# Changing a minibinder for the ATP synthase CF1 epsilon subunit

The site on this target, the ATP synthase CF1 epsilon subunit from Mallomonadaceae, posed a mixed chemical problem. It consisted largely of strands, offering backbone groups that need hydrogen-bond partners alongside hydrophobic patches bordered by charges. A binder had to satisfy the first and cover the second with a single fold.

All structures and binding effects here were computed, not observed.

Target sequence: MLFFLATPESSIVQTKTTKIRVHLSSGVAEIYEEHQDLMGRIDNDLVEFETNFDNKIETSKYLVQEGVFVVSTKNTISVDLENSETAVYVYAKRVFEISSKAKSSLDIISKEYETKTSLLEREEQRLKEEQATKDNKTSASYELVKSSNLMLLKEDVEFLRKVILVIKELK

Starting binder, 67 residues: GVRYRPNPDAPGGEPDLVPPDDRNSRRVLEASRRLLRELRDEAPTEELRRRFQRMIEVVERALREQQ

Predicted structure:
Amino acid sequence: MLFFLATPESSIVQTKTTKIRVHLSSGVAEIYEEHQDLMGRIDNDLVEFETNFDNKIETSKYLVQEGVFVVSTKNTISVDLENSETAVYVYAKRVFEISSKAKSSLDIISKEYETKTSLLEREEQRLKEEQATKDNKTSASYELVKSSNLMLLKEDVEFLRKVILVIKELK
Amino acid sequence: GVRYRPNPDAPGGEPDLVPPDDRNSRRVLEASRRLLRELRDEAPTEELRRRFQRMIEVVERALREQQ
């Protein structure tokens, strides 16, 4: 079973796996072998996969922000797949590897968290003030874009908060 | 095979894991398409943009089959 993990910035993982576990808001899904095609959405949660090379079983874990999860048993998603082997894709906005090296990221992640939290607070206050002034000609398209930008910022803050918690729990 | 263990404390509503041809999957597919388009547009390389675009096309085929 092939597993692909990618963000816009890079292809993070491309490997043969024996098991993939995906945490969703609705529950936990484990993928082993051939299955019907599936699609899912990962909000802000864990993806785990198991590899077995030379009888060495290893588990890898990633925290995923805003992903699409797809199981394909056919060459329907990629023209580059040469066989009918099951492939699992996680295409996400951002990922964070939970490994022994994660602690070295704490300072950088904490700074980003503080910056984005401050920005979110300022943008929320600005929108409250704009609504209170009864400005008369705001288009619906403009309001949708501003609301969408706030949602993206909230999602980033929540992801960074969870990353920090995970790092602090590592020993 | 797939094993699925539901979270009993999860909010009620549509599942977030569906077969692509399921009639009740429209909201999940639309949200997925929107997200994939945003991520494609952020990708700096042609290779990654193509990967996201292929996934968008899969989701779009599934949406057409909802008609």
């Amino acid at each position: 079973m092939l597993f692909f993990l990618a963000t816009p910035e890079s292809s993070i993982v491309q490997t043969k796996t024996t098991k993939i576990r995906v945490h969703l808001s609705s529950g936990v899904a484990e993928i082993y072998e051939e299955h019907q095609d599936l699609m899912g959405r990962i909000d802000n949660d864990l993806v785990e996969f198991e590899t077995n090379f030379d009888n060495k079983i290893e588990t890898s874990k990633y925290l995923v922000q805003e992903g699409v999860f797809v199981v394909s048993t056919k060459n329907t998603i990629s023209v580059d797949l040469e066989n009918s082997e099951t492939a699992v894709y996680v295409y996400a906005k951002r990922v964070f590897e939970i490994s022994s090296k994660a602690k070295s990221s704490l300072d950088i992640i904490s700074k980003e968290y503080e910056t984005k939290t401050s920005l979110l607070e300022r943008e929320e206050q600005r929108l409250k003030e704009e609504q209170a002034t009864k400005d008369n000609k705001t288009s619906a398209s403009y309001e949708l874009v501003k609301s969408s930008n706030l949602m993206l910022l909230k999602e980033d803050v929540e992801f960074l908060r969870k990353v920090i918690l995970v790092i602090k729990e590592l020993k | 095979g797939v094993r699925y263990r539901p979270n009993p404390d999860a909010p009620g509503g549509e599942p977030d894991l569906v077969p692509p041809d399921d009639r009740n999957s429209r909201r999940v597919l639309e949200a997925s398409r929107r997200l994939l388009r945003e991520l494609r547009d952020e990708a700096p390389t042609e290779e990654l943009r193509r990967r996201f675009q292929r996934m968008i096309e899969v989701v779009e085929r599934a949406l057409r089959e909802q008609q």

The binder's N-terminal strand paired with target residues 28 to 34, a long loop ran past target S26 and M39, and two helices covered the surface around target P8, V68 and Y91. Each mutant was made from, and compared with, the best design so far, initially the starting binder. Changed residues always belong to the binder.

## P15->I and F52->M

Loop residue P15 had no regular partner, while F52, in the second helix, lay against target T7, P8 and Y91. This mutant was predicted to bind far worse, and it could not be placed reliably on the target. A flexible methionine may have replaced the flat ring poorly, though losing proline could also have loosened the loop.

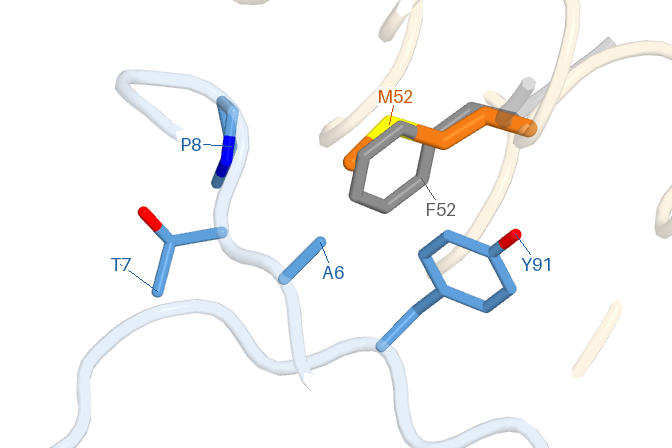
F52->M near target A6, T7, P8 and Y91, with the old side chain gray, the new one orange and target residues blue. Throughout, dashed lines are the polar contacts of just the one model drawn; some don't hold up in repeat predictions, and the text doesn't count them.

## Y4->R and A43->N

Y4, in the strand, covered target S26 through A29 and hydrogen-bonded to S26 and G27. A43, between the helices, touched target P8. With these changes, predicted affinity fell steeply, and no dependable complex emerged. Trading a well-seated aromatic ring for a charged chain was a plausible cause, but the asparagine was not tested separately.

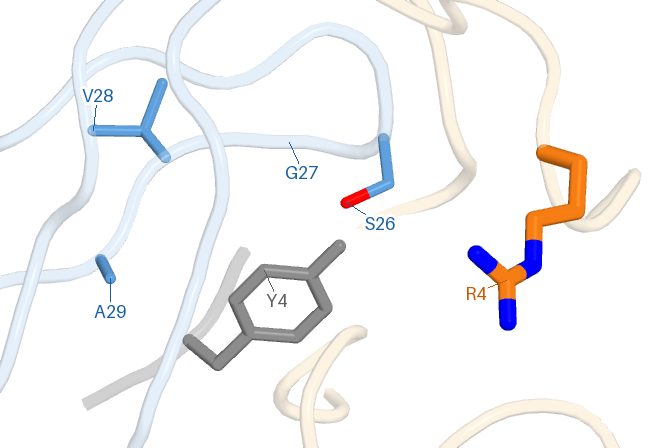
Y4->R laid onto the earlier design's pose, with target S26, G27, V28 and A29.

## L17->P and S32->L

L17 reached from the loop to target L24 and F69, and S32, in the first helix, sat against target V68. The pair made modelled binding much weaker and left the binder's position uncertain. Proline restricts the backbone and leucine needs more room than serine, so either could have disturbed the fit.

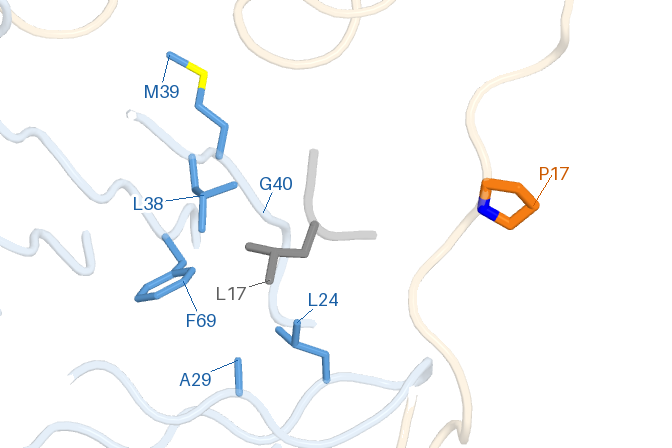
L17->P laid onto the earlier design's pose, with target L24, A29, L38, M39, G40 and F69.

## A10->T and E38->K

Loop residue A10 only grazed target S25 and S26, and the binder's E38, in the first helix, had no consistent contact. The predicted outcome was a large loss, with no trustworthy binding arrangement. The sparse original contacts did not explain it.

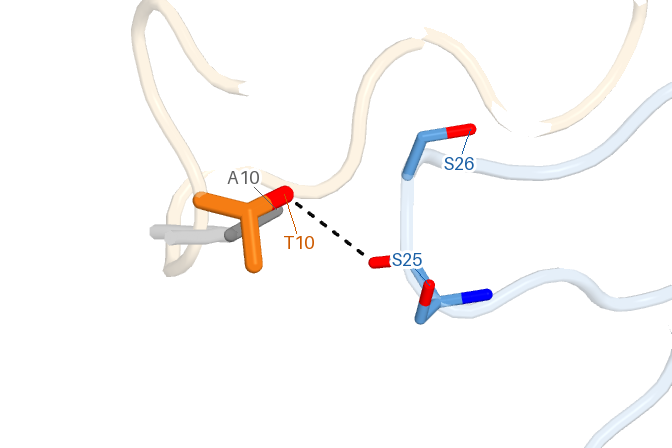
A10->T beside target S25 and S26.

## P20->N and L36->V

P20, in the loop, rested on target D37, L38 and M39, while L36, in the first helix, met target V68 and Y91. After these changes, the binder was expected to hold on far more loosely, and its placement was unresolved. Asparagine lacks proline's rigidity, and the shorter valine may have left a hydrophobic gap.

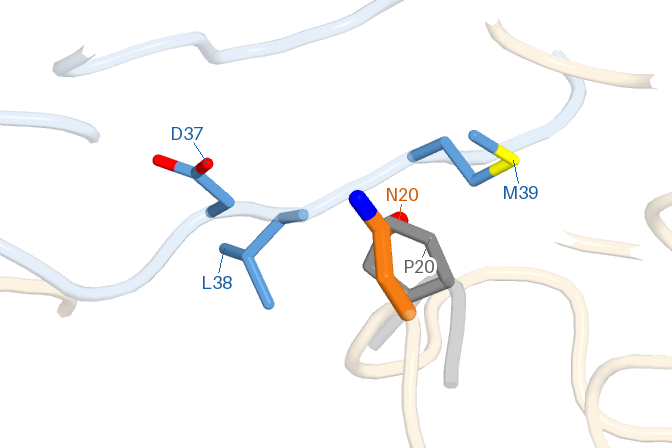
P20->N beside target D37, L38 and M39.

## N7->S and F52->Y

Loop residue N7 made a backbone hydrogen bond with target S26, and F52 nestled against target T7, P8 and Y91. Carrying both changes, the binder was predicted to attach much less firmly, in no well-defined position. Serine could in principle keep a backbone bond, which cast some suspicion on tyrosine's added hydroxyl in a largely nonpolar spot.

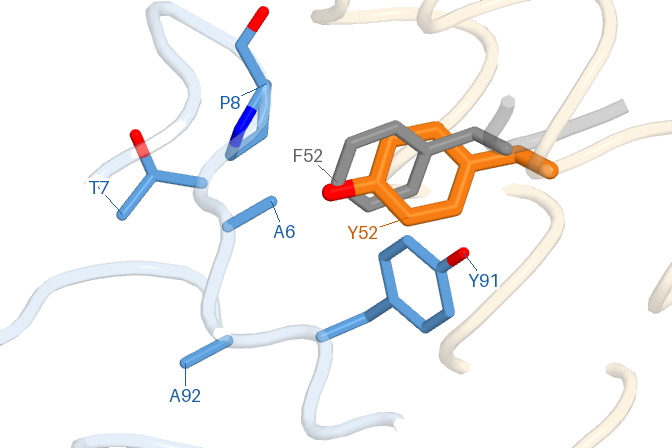
F52->Y among target A6, T7, P8, Y91 and A92.

## R3->A and A10->Q

R3, in the strand, paired its backbone with target E30 and leaned on target Y32, while A10 brushed target S25 and S26. This mutant was predicted to bind about as well as the best design so far, and it was not kept. A3 preserved both interactions, and Q10 settled against target S25. Arginine thus seemed dispensable at position 3, as expected where the backbone does the pairing.

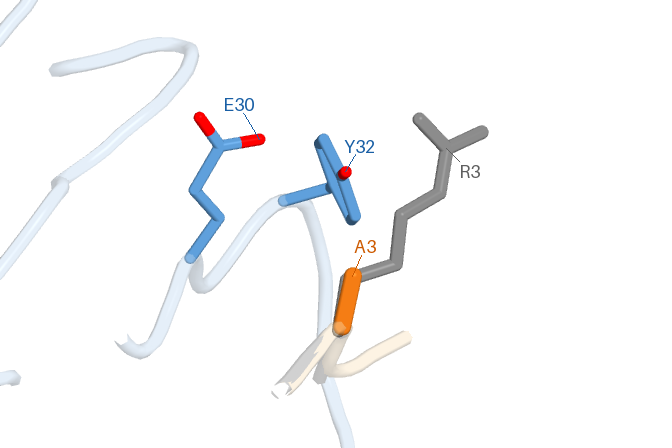
R3->A beside target E30 and Y32.

## A31->M and F52->Y

A31, in the first helix, made only glancing contact with target R41, whereas F52 sat against target T7, P8 and Y91. With these changes, computed affinity dropped sharply, and the model gave no credible complex. Tyrosine at 52 had now fared badly beside two different changes, strengthening the case against it without isolating it.

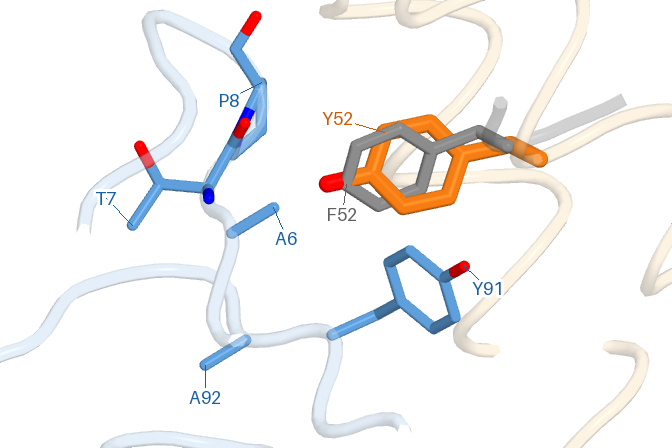
F52->Y with target A6, T7, P8, Y91 and A92.

## L35->I and F52->V

L35, in the first helix, lay along target E66, G67 and V68, and F52 covered target T7, P8 and Y91. Together the changes made predicted binding far poorer, with the docking left uncertain. Both new side chains branch next to the backbone, which suits helices less well, and valine probably could not fill the ring's space.

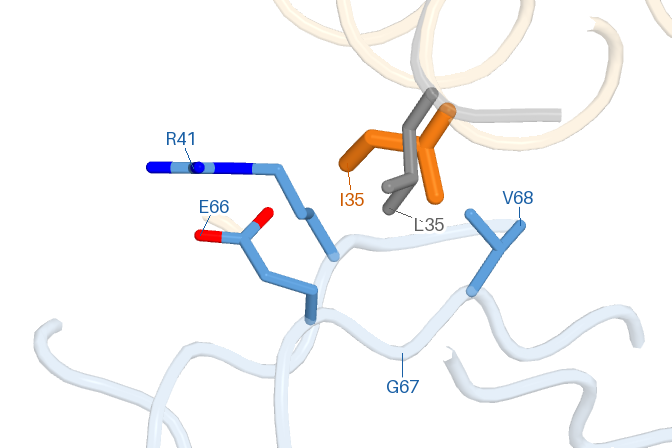
L35->I near target R41, E66, G67 and V68.

## L36->V and M55->E

L36 touched target V68 and Y91, and M55, in the second helix, contacted target V70, Y89 and Y91. The modelled result was a heavy loss, and no reliable pose was found. Burying glutamate against this hydrophobic patch would cost it its surrounding water, and shortening residue 36 may have added to the damage.

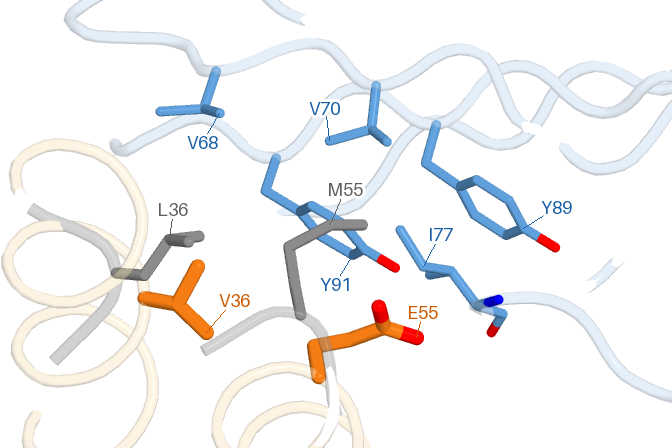
M55->E and L36->V with target V68, V70, I77, Y89 and Y91.

## P20->Y and R51->F

P20 lay on target D37, L38 and M39. R51, in the second helix, hydrogen-bonded to target S11 and leaned against target Y91. Afterwards, the predicted grip was far looser, and the binder had no settled position. Phenylalanine cannot supply arginine's hydrogen bond, and tyrosine may have altered the loop shape that proline held.

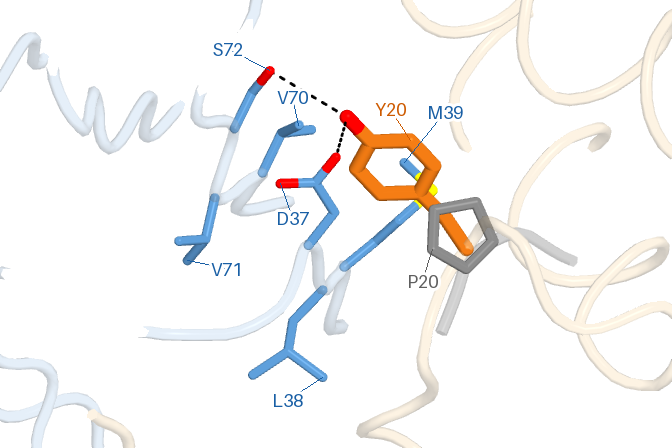
P20->Y near target D37, L38, M39, V70, V71 and S72.

## L36->F and A43->Q

L36 bridged target V68 and Y91, and A43 abutted target P8. With both enlarged, the binder was expected to attach far less firmly and could not be docked convincingly. Position 36 had now done poorly with smaller and larger side chains, suggesting a close fit to leucine, although other changes always came along.

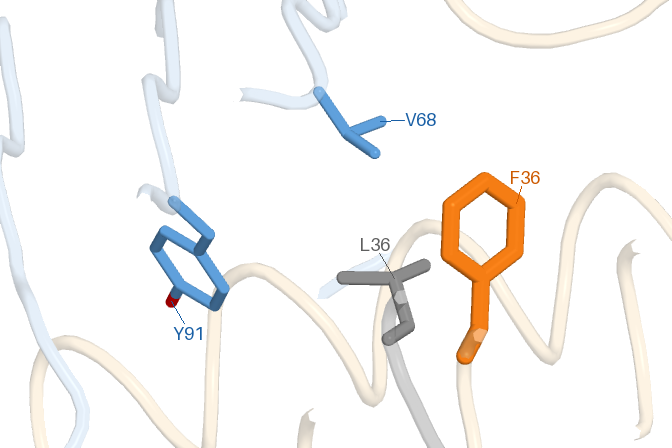
L36->F laid onto the earlier design's pose, with target V68 and Y91.

## N7->S and P20->V

N7 shared a backbone hydrogen bond with target S26, and P20 contacted target D37 through M39. This mutant was predicted to bind much worse, with no clear placement. Polar, aromatic and aliphatic replacements for P20 had all accompanied losses, consistent with a need for its rigid ring. However, N7->S had also appeared only in losing mutants.

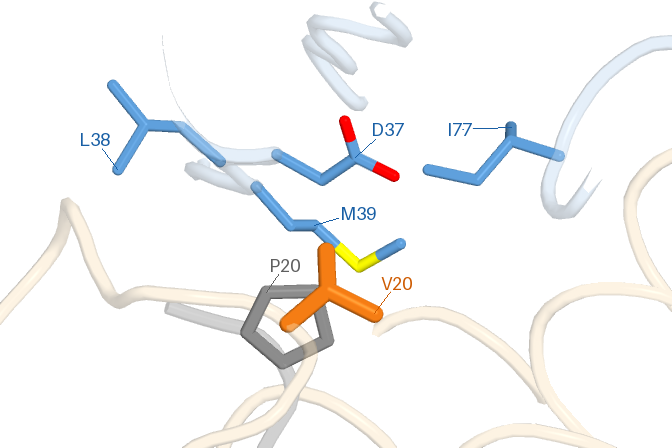
P20->V near target D37, L38, M39 and I77.

## R5->V and A43->S

R5, in the strand, paired with target V28 through its backbone, and A43 touched target P8. With these changes, predicted affinity rose, and the mutant became the best design so far.

V5 kept the pairing, while S43 stayed against target P8 and added a hydrogen bond to its backbone. Elsewhere, binder R3 gained a hydrogen bond to target Y32 and binder L39 reached target Y91, though binder L48 lost touch with target E9. Valine favors strands, and serine offers a hydrogen bond with little added bulk, so either or both may have helped.

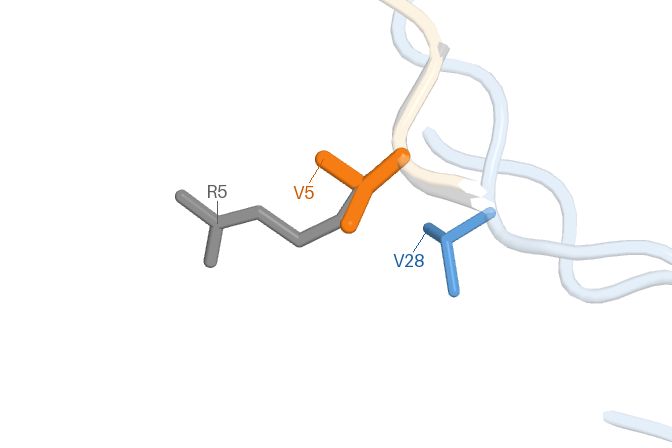
R5->V beside target V28.

## V18->L and S43->W

Loop residue V18 made a backbone hydrogen bond with target M39, and S43 touched and hydrogen-bonded to target P8. The pair made computed binding far weaker.

L18 kept its bond and added side-chain contact with target M39. W43 spread over target A6, T7, P8 and Y91 but gave up the hydrogen bond. The binder shifted, gaining a salt bridge from its E38 to target K93 while losing hydrogen bonds from R3 to target Y32 and from D16 to the target S25 and S26 backbone. The extra bulk may have pushed it out of place.

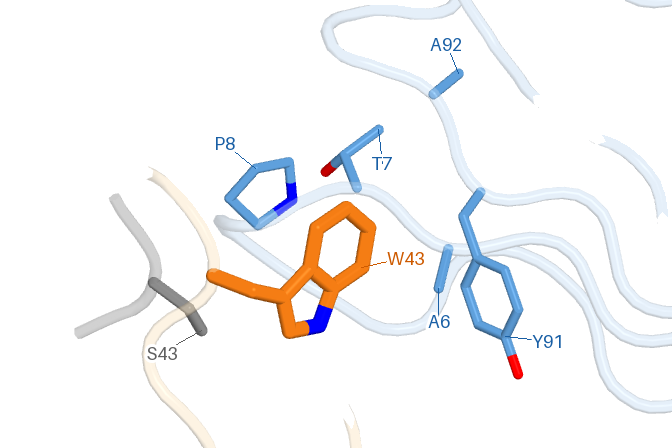
S43->W among target A6, T7, P8, Y91 and A92.

## L17->S and S43->I

L17 lay against target L24 and F69, and S43 held its hydrogen bond to the target P8 backbone. The predicted outcome was a large loss.

S17 found no lasting partner, and I43 touched target P8 without bonding to it. Despite some new contacts elsewhere, binder D16 again lost its bonds to the target S25 and S26 backbone. Removing a hydrophobic anchor and a well-placed hydroxyl could both have mattered.

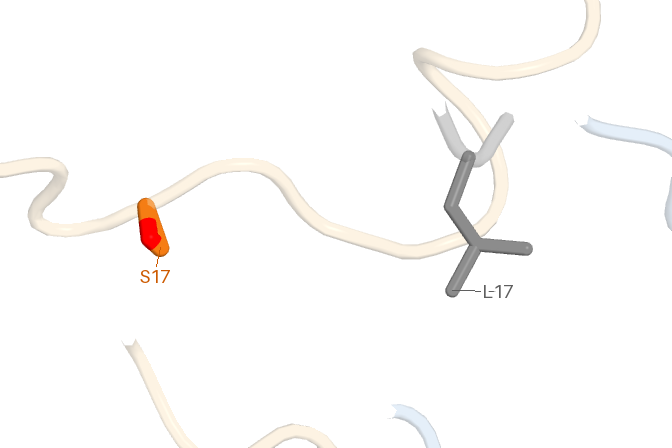
L17->S with the old binder laid onto the new pose, and no target residue close enough to draw.

## R3->Y and V5->W

R3 made a backbone bond and a salt bridge with target E30, and both touched and hydrogen-bonded to target Y32. V5 paired with the target V28 backbone. After these changes, the binder was predicted to hold on more tightly, making this the best design so far.

Both residues kept their backbone pairing. Y3 lay against target Y32 without arginine's polar side-chain links, and W5 covered target V28 and E30. Binder D21 gained contact with target L38 and a bond to the target M39 backbone, while Y4 and N7 lost hydrogen bonds around target S26 and G27. Broad rings covering the target strand probably helped, though their separate contributions were unknown.

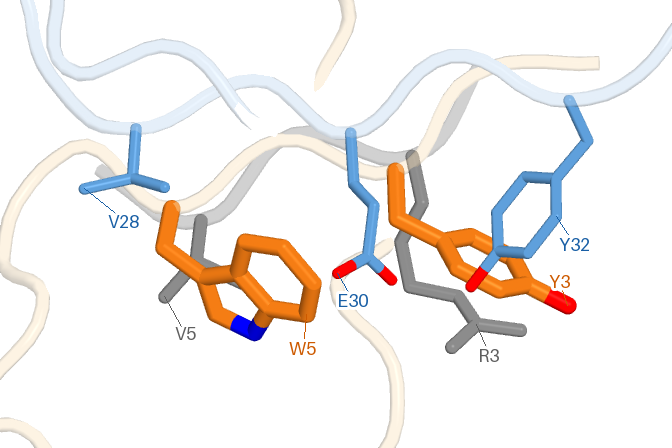
R3->Y and V5->W beside target V28, E30 and Y32.

## D21->E and L35->F

Loop residue D21 touched target L38 and hydrogen-bonded to the target M39 backbone, while L35 met target E66. Carrying these changes, the binder was expected to attach much less firmly, and its position became uncertain. Glutamate's extra length may have misplaced the bond, or phenylalanine may have fitted poorly where leucine sat.

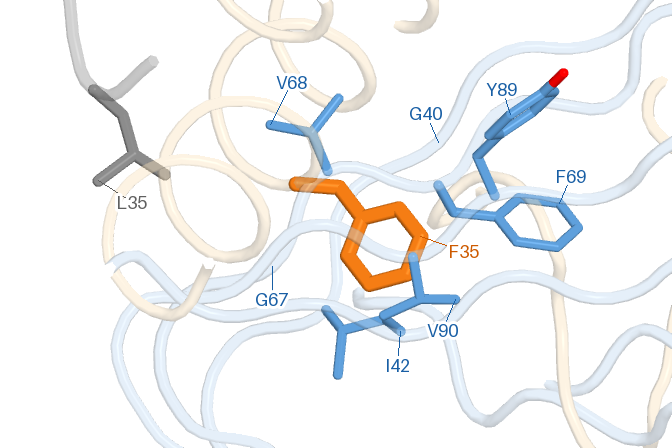
L35->F laid onto the earlier design's pose, with target G40, I42, G67, V68, F69, Y89 and V90.

## D21->N and F52->L

D21 engaged target L38 and M39, and F52 still rested on target T7, P8 and Y91. This mutant was predicted to bind far worse, with no dependable complex. Every replacement of F52 had accompanied a large loss, suggesting that its flat, nonpolar ring mattered. Yet both replacements of D21 had too, so the blame could not be assigned.

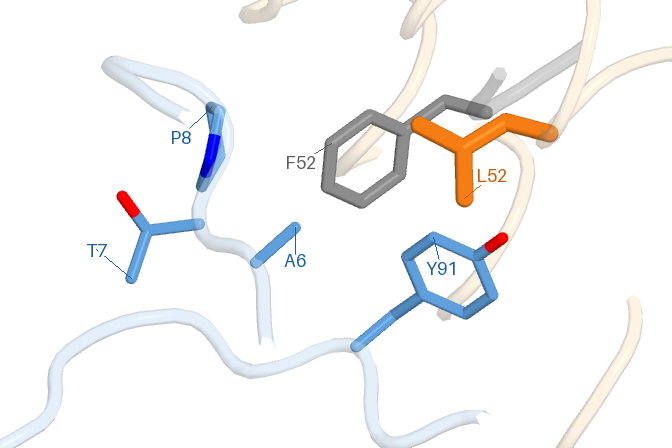
F52->L among target A6, T7, P8 and Y91.

## What this target wants from a binder

The best design overall carried R3->Y, R5->W (by way of valine) and A43->S. It was predicted to bind far better than the starting binder, with a confidently modelled interface.

Final binder: GVYYWPNPDAPGGEPDLVPPDDRNSRRVLEASRRLLRELRDESPTEELRRRFQRMIEVVERALREQQ

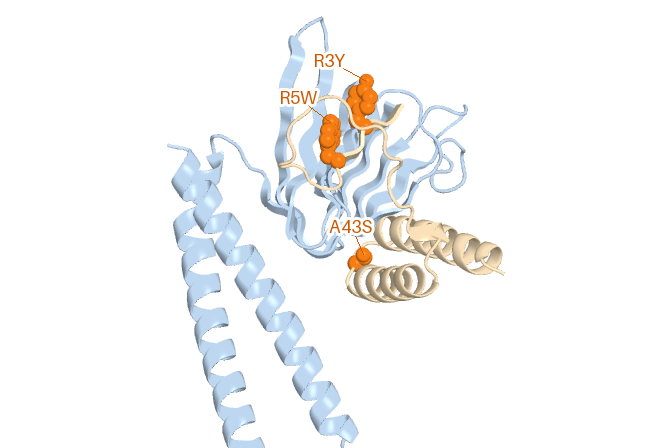
The whole final complex, with the target pale blue, the binder pale orange and side chains that differ from the start as orange spheres.

The predictions favored an N-terminal strand that paired with the target backbone and laid aromatic side chains over it: Y3 on target Y32, Y4 along target S26 to A29, and W5 across target V28 and E30. In the loop, they favored keeping P20 and D21, with binder residues 21 to 23 engaging target D37 to R41.

On the helices, they favored the original hydrophobic shapes: L35 and L36 by target E66 and V68, L39 and F52 around target P8, and M55 against target V70, Y89 and Y91. Polar groups suited the edges, with R51 bonding to target S11 and Q14, and a small serine at 43 bonding to the target P8 backbone.

Since changes always came in pairs, these preferences remain inferences. The predictions argued against charge at binder positions 4 and 55, bulk at 43, loss of the loop's prolines or L17, and even conservative swaps at 21, 35, 36 and 52.